Our target is the carrier domain of roqA, a nonribosomal peptide synthase from Penicillium rubens. The site of interest is a largely helical face, where hydrophobic side chains lie beside a cluster of arginines.

Here is the target's sequence: KPTTEQERFVRASFATALSLNEEAIGMDDSFFALGGDSITAMRVLTLCRRRNMAISMQEFLSKNTVTLFCKHVILIQ

And here is the nanobody we started from: QVQLQESGGGLVQAGGSLRLSCAASGSLSDDAIVGWYRQAPGKQREFVAISNLEEAIYAGSVKGRFTISRDNAKNTVYLQMNSLEPEDTAVYYCNVFIGSVDYWGQGTQVTVSA

Predicted structure:
């Protein structure tokens, strides 16, 4: 289902933050519908920033699927 | 493996302030998420504050009164607690999330008298 390295990493970050298997995370599943909250969301943002992918907490609240995250993340170099 | 030790707890009158410290035995990397939780007698542990280097999130009951901070050079996390209320009485636990692992301290007692 993920087609890019960014999509694979973001999906893995969702899984890590939620303590779920990657296979349980659909590309269009809302992070918060999967049981996420603001605390676990900060973990996703922090993991992704290590890969130079930045999104604010405010933006993530609306761009909260793997697909939407990847369409709206800012690559910082 | 990070060990955490809280200090700074104690007895304080309502309206007073305390500053909690949490010394980490290992380096607090820039991607560490630091946090504070608390547990009052007979209640489950509840979220107080967490922070990465860019943003901090607070429980609604403490927002505006408590400030989380850290000094990575000293490997120390802080919680500044102002305008304390008796409802803030609890054991406060330091938390650090690094490398997909949570580390917890042993806790420090804060008691706020009316």
């Amino acid at each position: 289902k993920p087609t890019t390295e960014q999509e694979r990493f973001v999906r893995a970050s969702f899984a890590t933050a939620l303590s779920l298997n990657e296979e349980a995370i659909g590309m269009d599943d809302s992070f918060f519908a999967l049981g996420g909250d603001s605390i676990t969301a900060m973990r996703v943002l922090t993991l992704c920033r290590r890969r130079n992918m930045a999104i604010s907490m405010q933006e993530f609240l609306s761009k909260n699927t793997v697909t939407l995250f990847c369409k709206h993340v800012i690559l910082i170099q | 493996q990070v060990q955490l030790q809280e200090s700074g707890g104690g007895l304080v009158q309502a309206g007073g302030s305390l500053r909690l410290s949490c010394a980490a035995s290992g380096s607090l990397s820039d991607d560490a998420i630091v946090g504070w939780y608390r547990q009052a007698p007979g209640k489950q542990r509840e979220f107080v504050a967490i922070s990465n280097l860019e943003e901090a999130i607070y429980a609604g009951s403490v927002k505006g009164r408590f400030t989380i901070s850290r000094d990575n050079a000293k490997n120390t996390v802080y919680l500044q607690m102002n305008s304390l209320e008796p409802e803030d009485t609890a054991v406060y636990y330091c938390n650090v999330f690094i490398g997909s692992v949570d580390y917890w301290g042993q806790g420090t007692q804060v008691t706020v008298s009316a």

Residues are numbered sequentially along each chain, without an antibody numbering scheme. Every structure and binding effect that follows was predicted by computer, not measured at the bench.

At the start, the binder's Ile33, Phe47, Ile50 and Ile57 gathered around the target's Ile39 and Met42, and its Asn52 hydrogen-bonded to target Thr46. The binder's Asp31, Glu54 and Asp102 formed salt bridges with target Arg50, Arg49 and Arg43, respectively.

## Leucine at 97

We began in CDR3 with leucine in place of Phe97, and predicted binding was reduced. The phenylalanine ring had rested against target Arg43, whereas this variant could not be placed reliably. A flat ring probably suits arginine's flat guanidinium group better than a smaller, branched side chain does.

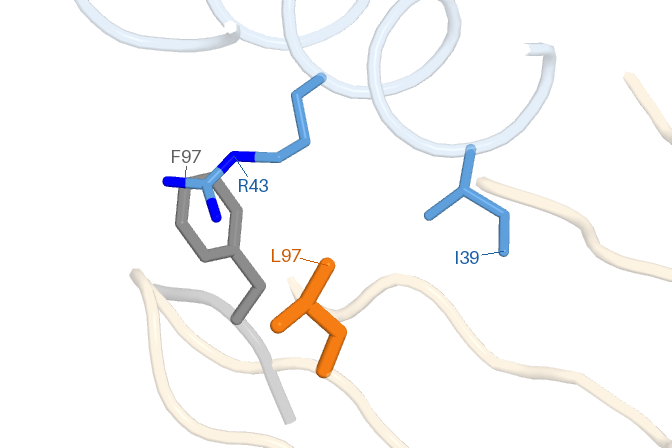
Leucine (orange) in place of Phe97 (gray), with target Ile39 and Arg43 (blue). The close-ups each come from a single predicted structure, whose polar contacts are dashed; only those that persist from model to model count as bonds in the text.

## Tryptophan at 33

With tryptophan in place of Ile33, in CDR1, the design ranked lower than the start. Isoleucine had nestled among target Met42, Arg43 and Thr46. No dependable binding pose emerged with tryptophan, which may be too bulky for that space.

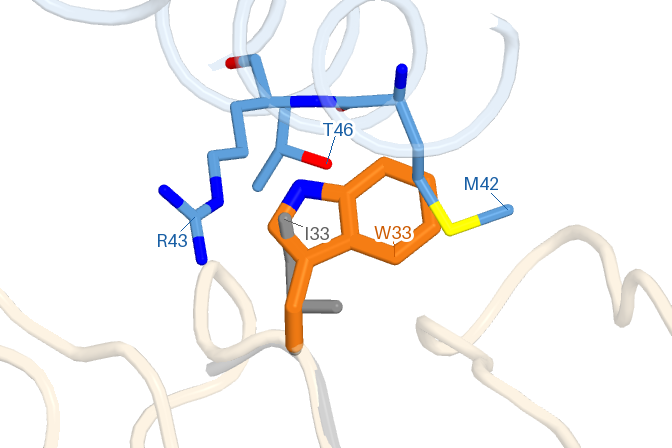
Tryptophan in place of Ile33, overlaid on the earlier pose, with target Met42, Arg43 and Thr46.

## Lysine at 33

Lysine in place of Ile33 also reduced predicted binding. The pose was uncertain, but we can infer a difficulty: a hydrophobic contact had been exchanged for a positive charge beside target Arg43.

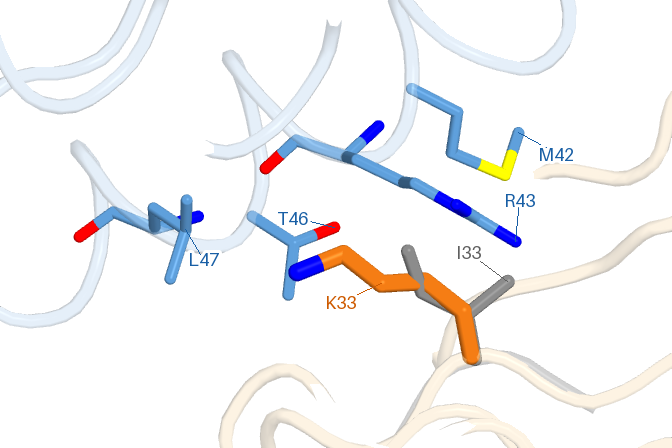
Lysine in place of Ile33, overlaid on the earlier pose, with target Met42, Arg43, Thr46 and Leu47.

## Arginine at 100

Back in CDR3, arginine in place of Ser100 left predicted binding essentially unchanged. Serine had only grazed target Thr16 and Leu47. Arginine lay more fully against Thr16, but that apparently added little, and the starting design stayed.

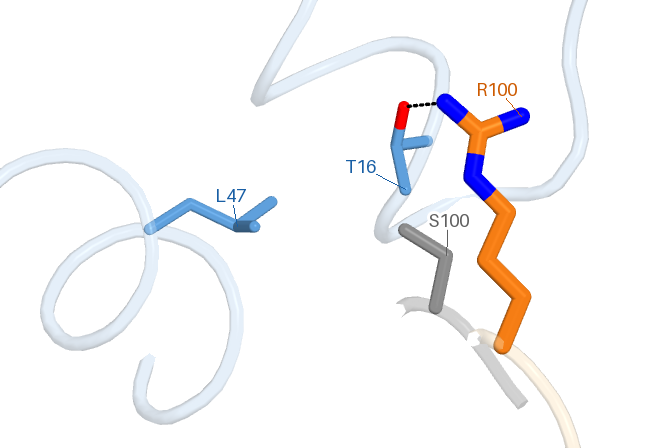
Arginine in place of Ser100, with target Thr16 and Leu47.

## Isoleucine at 100

The variant with isoleucine in place of Ser100 ranked about level with the start and was not kept. Isoleucine merely brushed target Thr16, so it probably buried little of its hydrophobic surface. Elsewhere, binder Glu55 gained contact with target Ser56, without evident benefit.

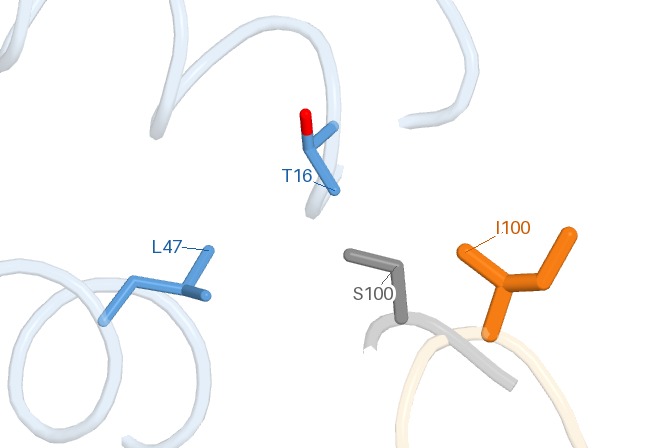
Isoleucine in place of Ser100, with target Thr16 and Leu47.

## Histidine at 33

What about histidine in place of Ile33? Predicted binding was reduced, and the complex had no trustworthy arrangement. Taken with tryptophan and lysine, this suggested that the space among target Met42, Arg43 and Thr46 prefers something compact and nonpolar.

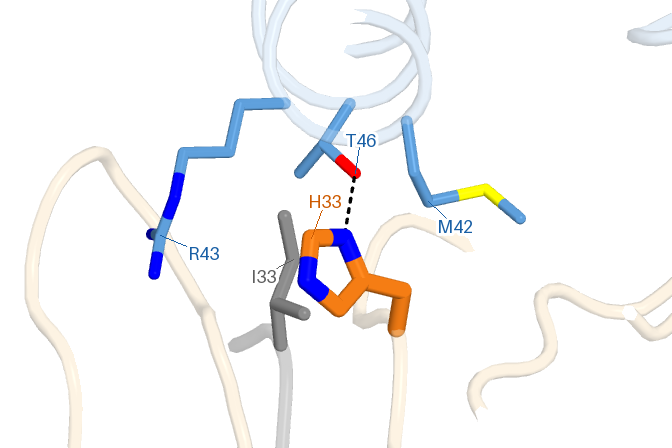
Histidine in place of Ile33, with target Met42, Arg43 and Thr46.

## Histidine at 50

In CDR2, histidine in place of Ile50 lowered the ranking. Isoleucine had lain against target Ile39 and Met42, while the variant's placement was unclear. A polar ring is plausibly a poor partner for those greasy side chains.

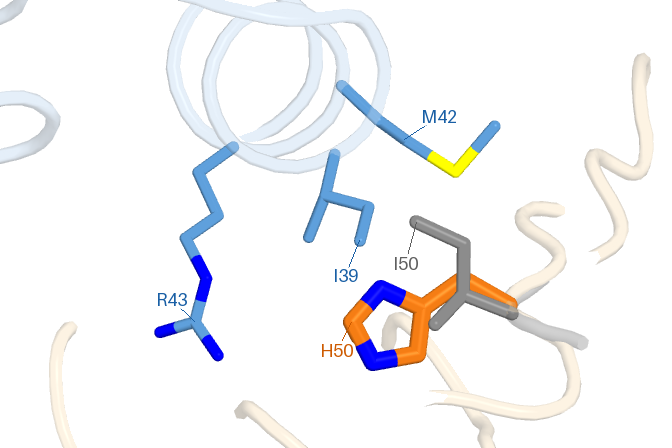
Histidine in place of Ile50, with target Ile39, Met42 and Arg43.

## Proline at 51

Next door, proline in place of Ser51 reduced predicted binding. Serine had hardly reached target Met42, yet the variant had no convincing pose. Proline restricts the backbone and removes its amide hydrogen, so it may have disturbed the neighbouring contacts made by binder Ile50 and Asn52.

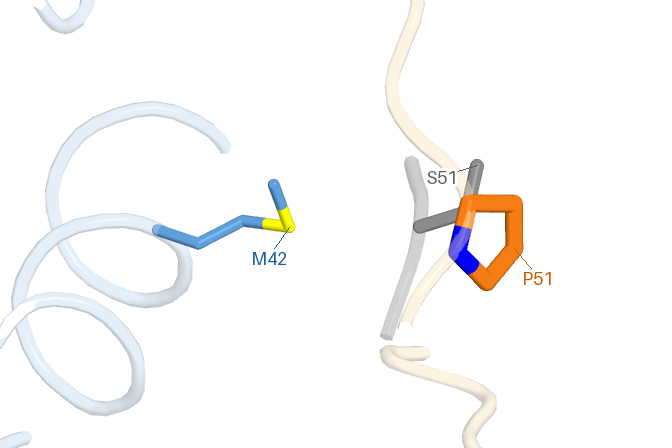
Proline in place of Ser51, overlaid on the earlier pose, with target Met42.

## Tryptophan at 54

Further along CDR2, tryptophan in place of Glu54 improved predicted binding, giving a new best design so far. The salt bridge to target Arg49 disappeared, but tryptophan still lay against that arginine, and binder Glu55 picked up contact with target Ser56. An indole offers arginine a broad surface and a possible cation–π interaction, which may be worth more than an exposed salt bridge.

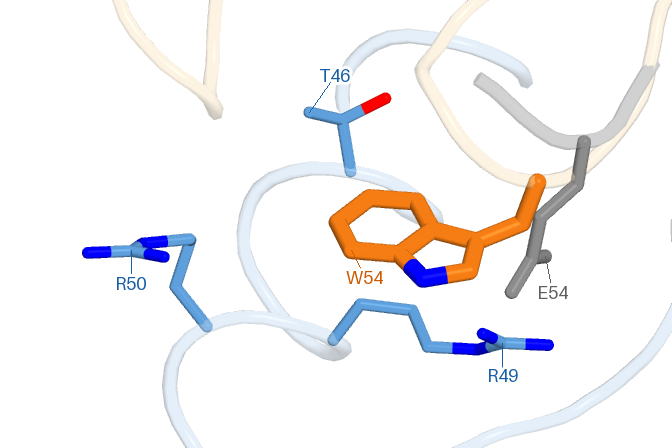
Tryptophan in place of Glu54, with target Thr46, Arg49 and Arg50.

## Tryptophan at 97

With Trp54 carried forward, tryptophan in place of Phe97 ranked higher and was kept too. The larger ring preserved the contact with target Arg43 and extended to Leu47. Together with the leucine result, this suggested that broad aromatic surface is useful here.

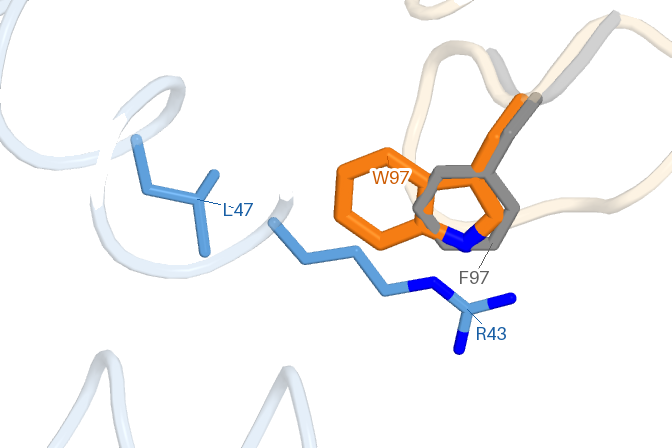
Tryptophan in place of Phe97, with target Arg43 and Leu47.

## Leucine at 57

Leucine in place of Ile57, in CDR2, made no real difference to predicted binding. In the best design so far, isoleucine touched target Ser38, Met42 and Met57, and leucine did likewise. The exact branching seemed unimportant, and isoleucine remained.

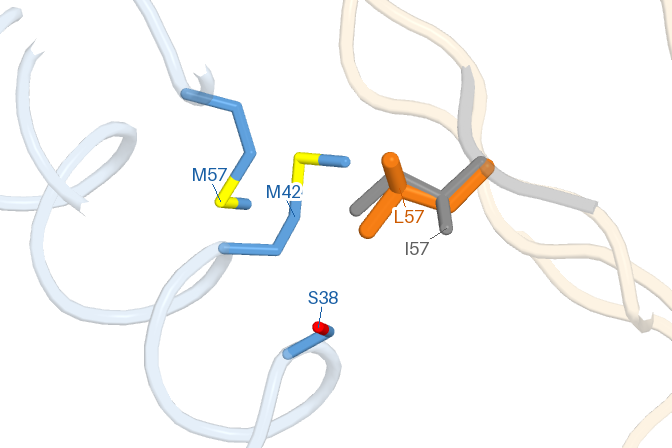
Leucine in place of Ile57, with target Ser38, Met42 and Met57.

## Serine at 31, asparagine at 55

This variant combined serine in place of Asp31, in CDR1, with asparagine in place of Glu55, in CDR2, and it ranked lower. Serine still touched target Arg50 but could not keep the salt bridge. Glutamate had contacted target Ser56 and Met57 and hydrogen-bonded to the latter's backbone, whereas asparagine only skimmed Met42. Binder Ile57 also lost target Met57. Either mutation, or both, could have been responsible.

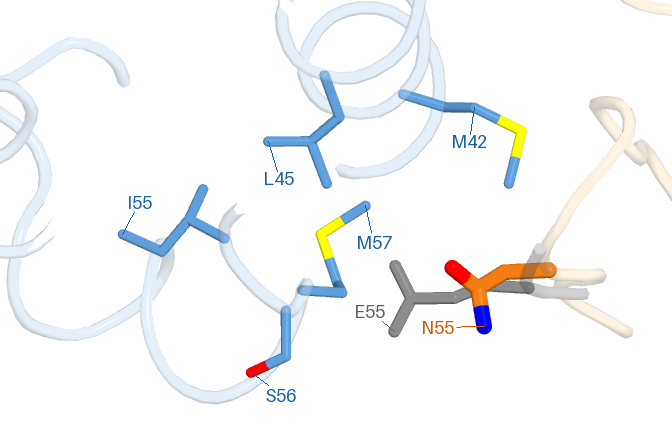
Asparagine in place of Glu55, with target Met42, Leu45, Ile55, Ser56 and Met57.

## Glutamine at 31, tyrosine at 52

Glutamine in place of Asp31, together with tyrosine in place of Asn52 in CDR2, greatly reduced predicted binding. No reliable pose was found. The pair removed both the charge facing target Arg50 and the small amide that had touched Met42 and hydrogen-bonded to Thr46. Tyrosine may have crowded that helix, but we cannot separate the effects.

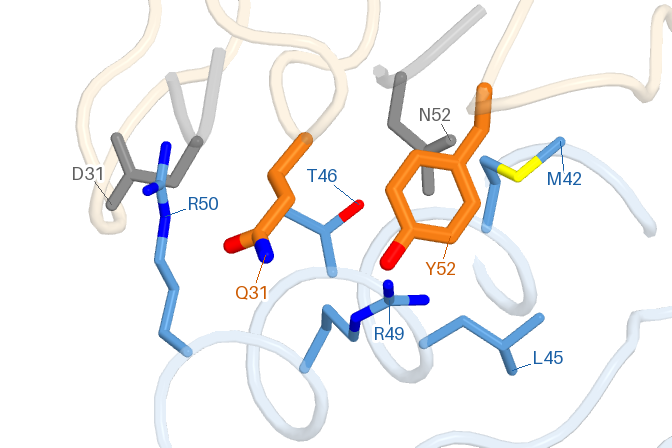
Glutamine in place of Asp31 and tyrosine in place of Asn52, with target Met42, Thr46, Arg49 and Arg50.

## Arginine at 99, glycine at 100

In CDR3, arginine in place of Gly99 came with glycine in place of Ser100. Predicted binding improved, and both joined the best design so far. Position 99 had made no lasting contact, but arginine now lay against target Leu47 and Arg50, while glycine at 100 grazed Thr16 as serine had. Binder Trp97 also reached target Thr16.

There were apparent costs. The new positive charge sat close to target Arg50, binder Asp102 lost its salt bridge to target Arg43, and binder Glu55 and Ile57 no longer rested on target Met57. Perhaps the added packing outweighed these, with glycine letting the loop adjust, but neither mutation was tested alone.

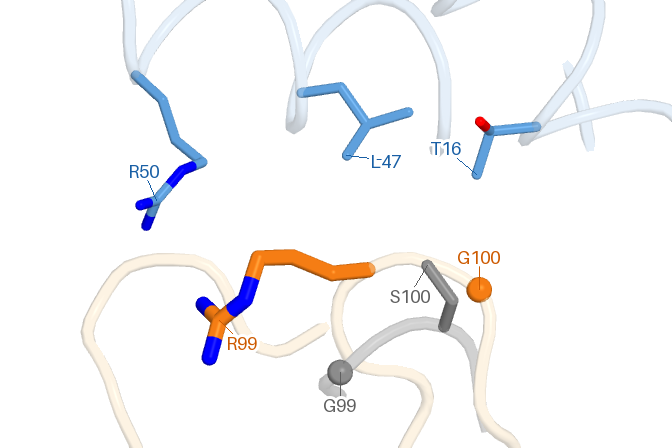
Arginine in place of Gly99 and glycine in place of Ser100, with target Thr16, Leu47 and Arg50.

## Phenylalanine at 50

With phenylalanine in place of Ile50, the variant ranked below the best design so far. Isoleucine had spanned target Ile39 and Met42, but the ring kept only Ile39. Since histidine had also lost ground here, shape probably matters as well as hydrophobicity.

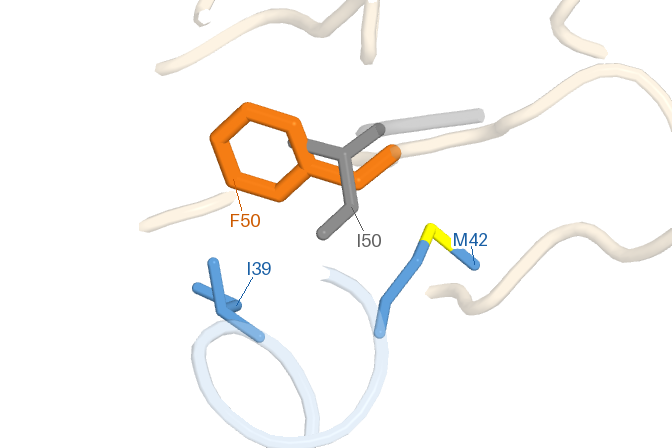
Phenylalanine in place of Ile50, with target Ile39 and Met42.

## Tryptophan at 31, tyrosine at 52

Pairing tryptophan in place of Asp31 with tyrosine in place of Asn52 reduced predicted binding sharply. The original partners of target Arg50 and Thr46 were gone, and the binder's position was uncertain. Both variants containing Tyr52 ranked far lower, but both also lacked Asp31, so the cause remained unresolved.

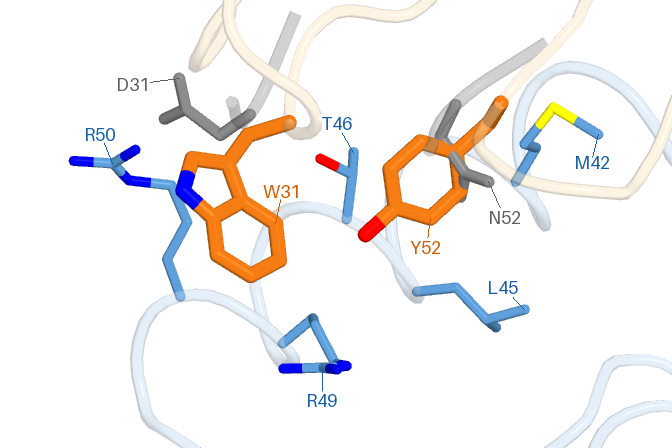
Tryptophan in place of Asp31 and tyrosine in place of Asn52, with target Met42, Thr46, Arg49 and Arg50.

## What the predictions favor

The best design overall carried Trp54, Trp97, Arg99 and Gly100. It ranked far higher than the start, and its interface was predicted with confidence.

Here is its sequence: QVQLQESGGGLVQAGGSLRLSCAASGSLSDDAIVGWYRQAPGKQREFVAISNLWEAIYAGSVKGRFTISRDNAKNTVYLQMNSLEPEDTAVYYCNVWIRGVDYWGQGTQVTVSA

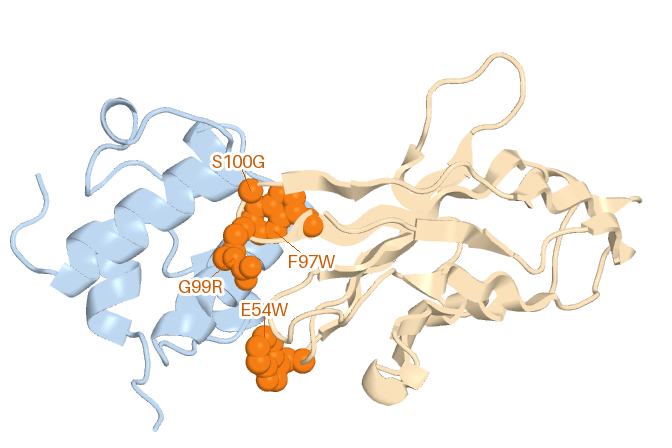
The final complex, with the target pale blue, the binder pale orange and the side chains that differ from the start as orange spheres.

So what does this target want? Around its Ile39 and Met42, the predictions favor compact hydrophobic side chains on the binder: isoleucine at 33 and 50, and isoleucine or leucine at 57, alongside framework Phe47, which was never varied. Against target Arg49 and Arg43, they favor tryptophan at binder positions 54 and 97. They also favor binder Arg99 and Gly100 as a pair, and keeping Asp31, Asn52 and Glu55, although those were changed only in combinations and Glu55 was not among the final design's main contacts.

The binder changes to avoid, on this evidence, are bulky or polar residues at 33, rings at 50, proline at 51, leucine at 97 and, above all, replacing Asp31 while putting tyrosine at 52.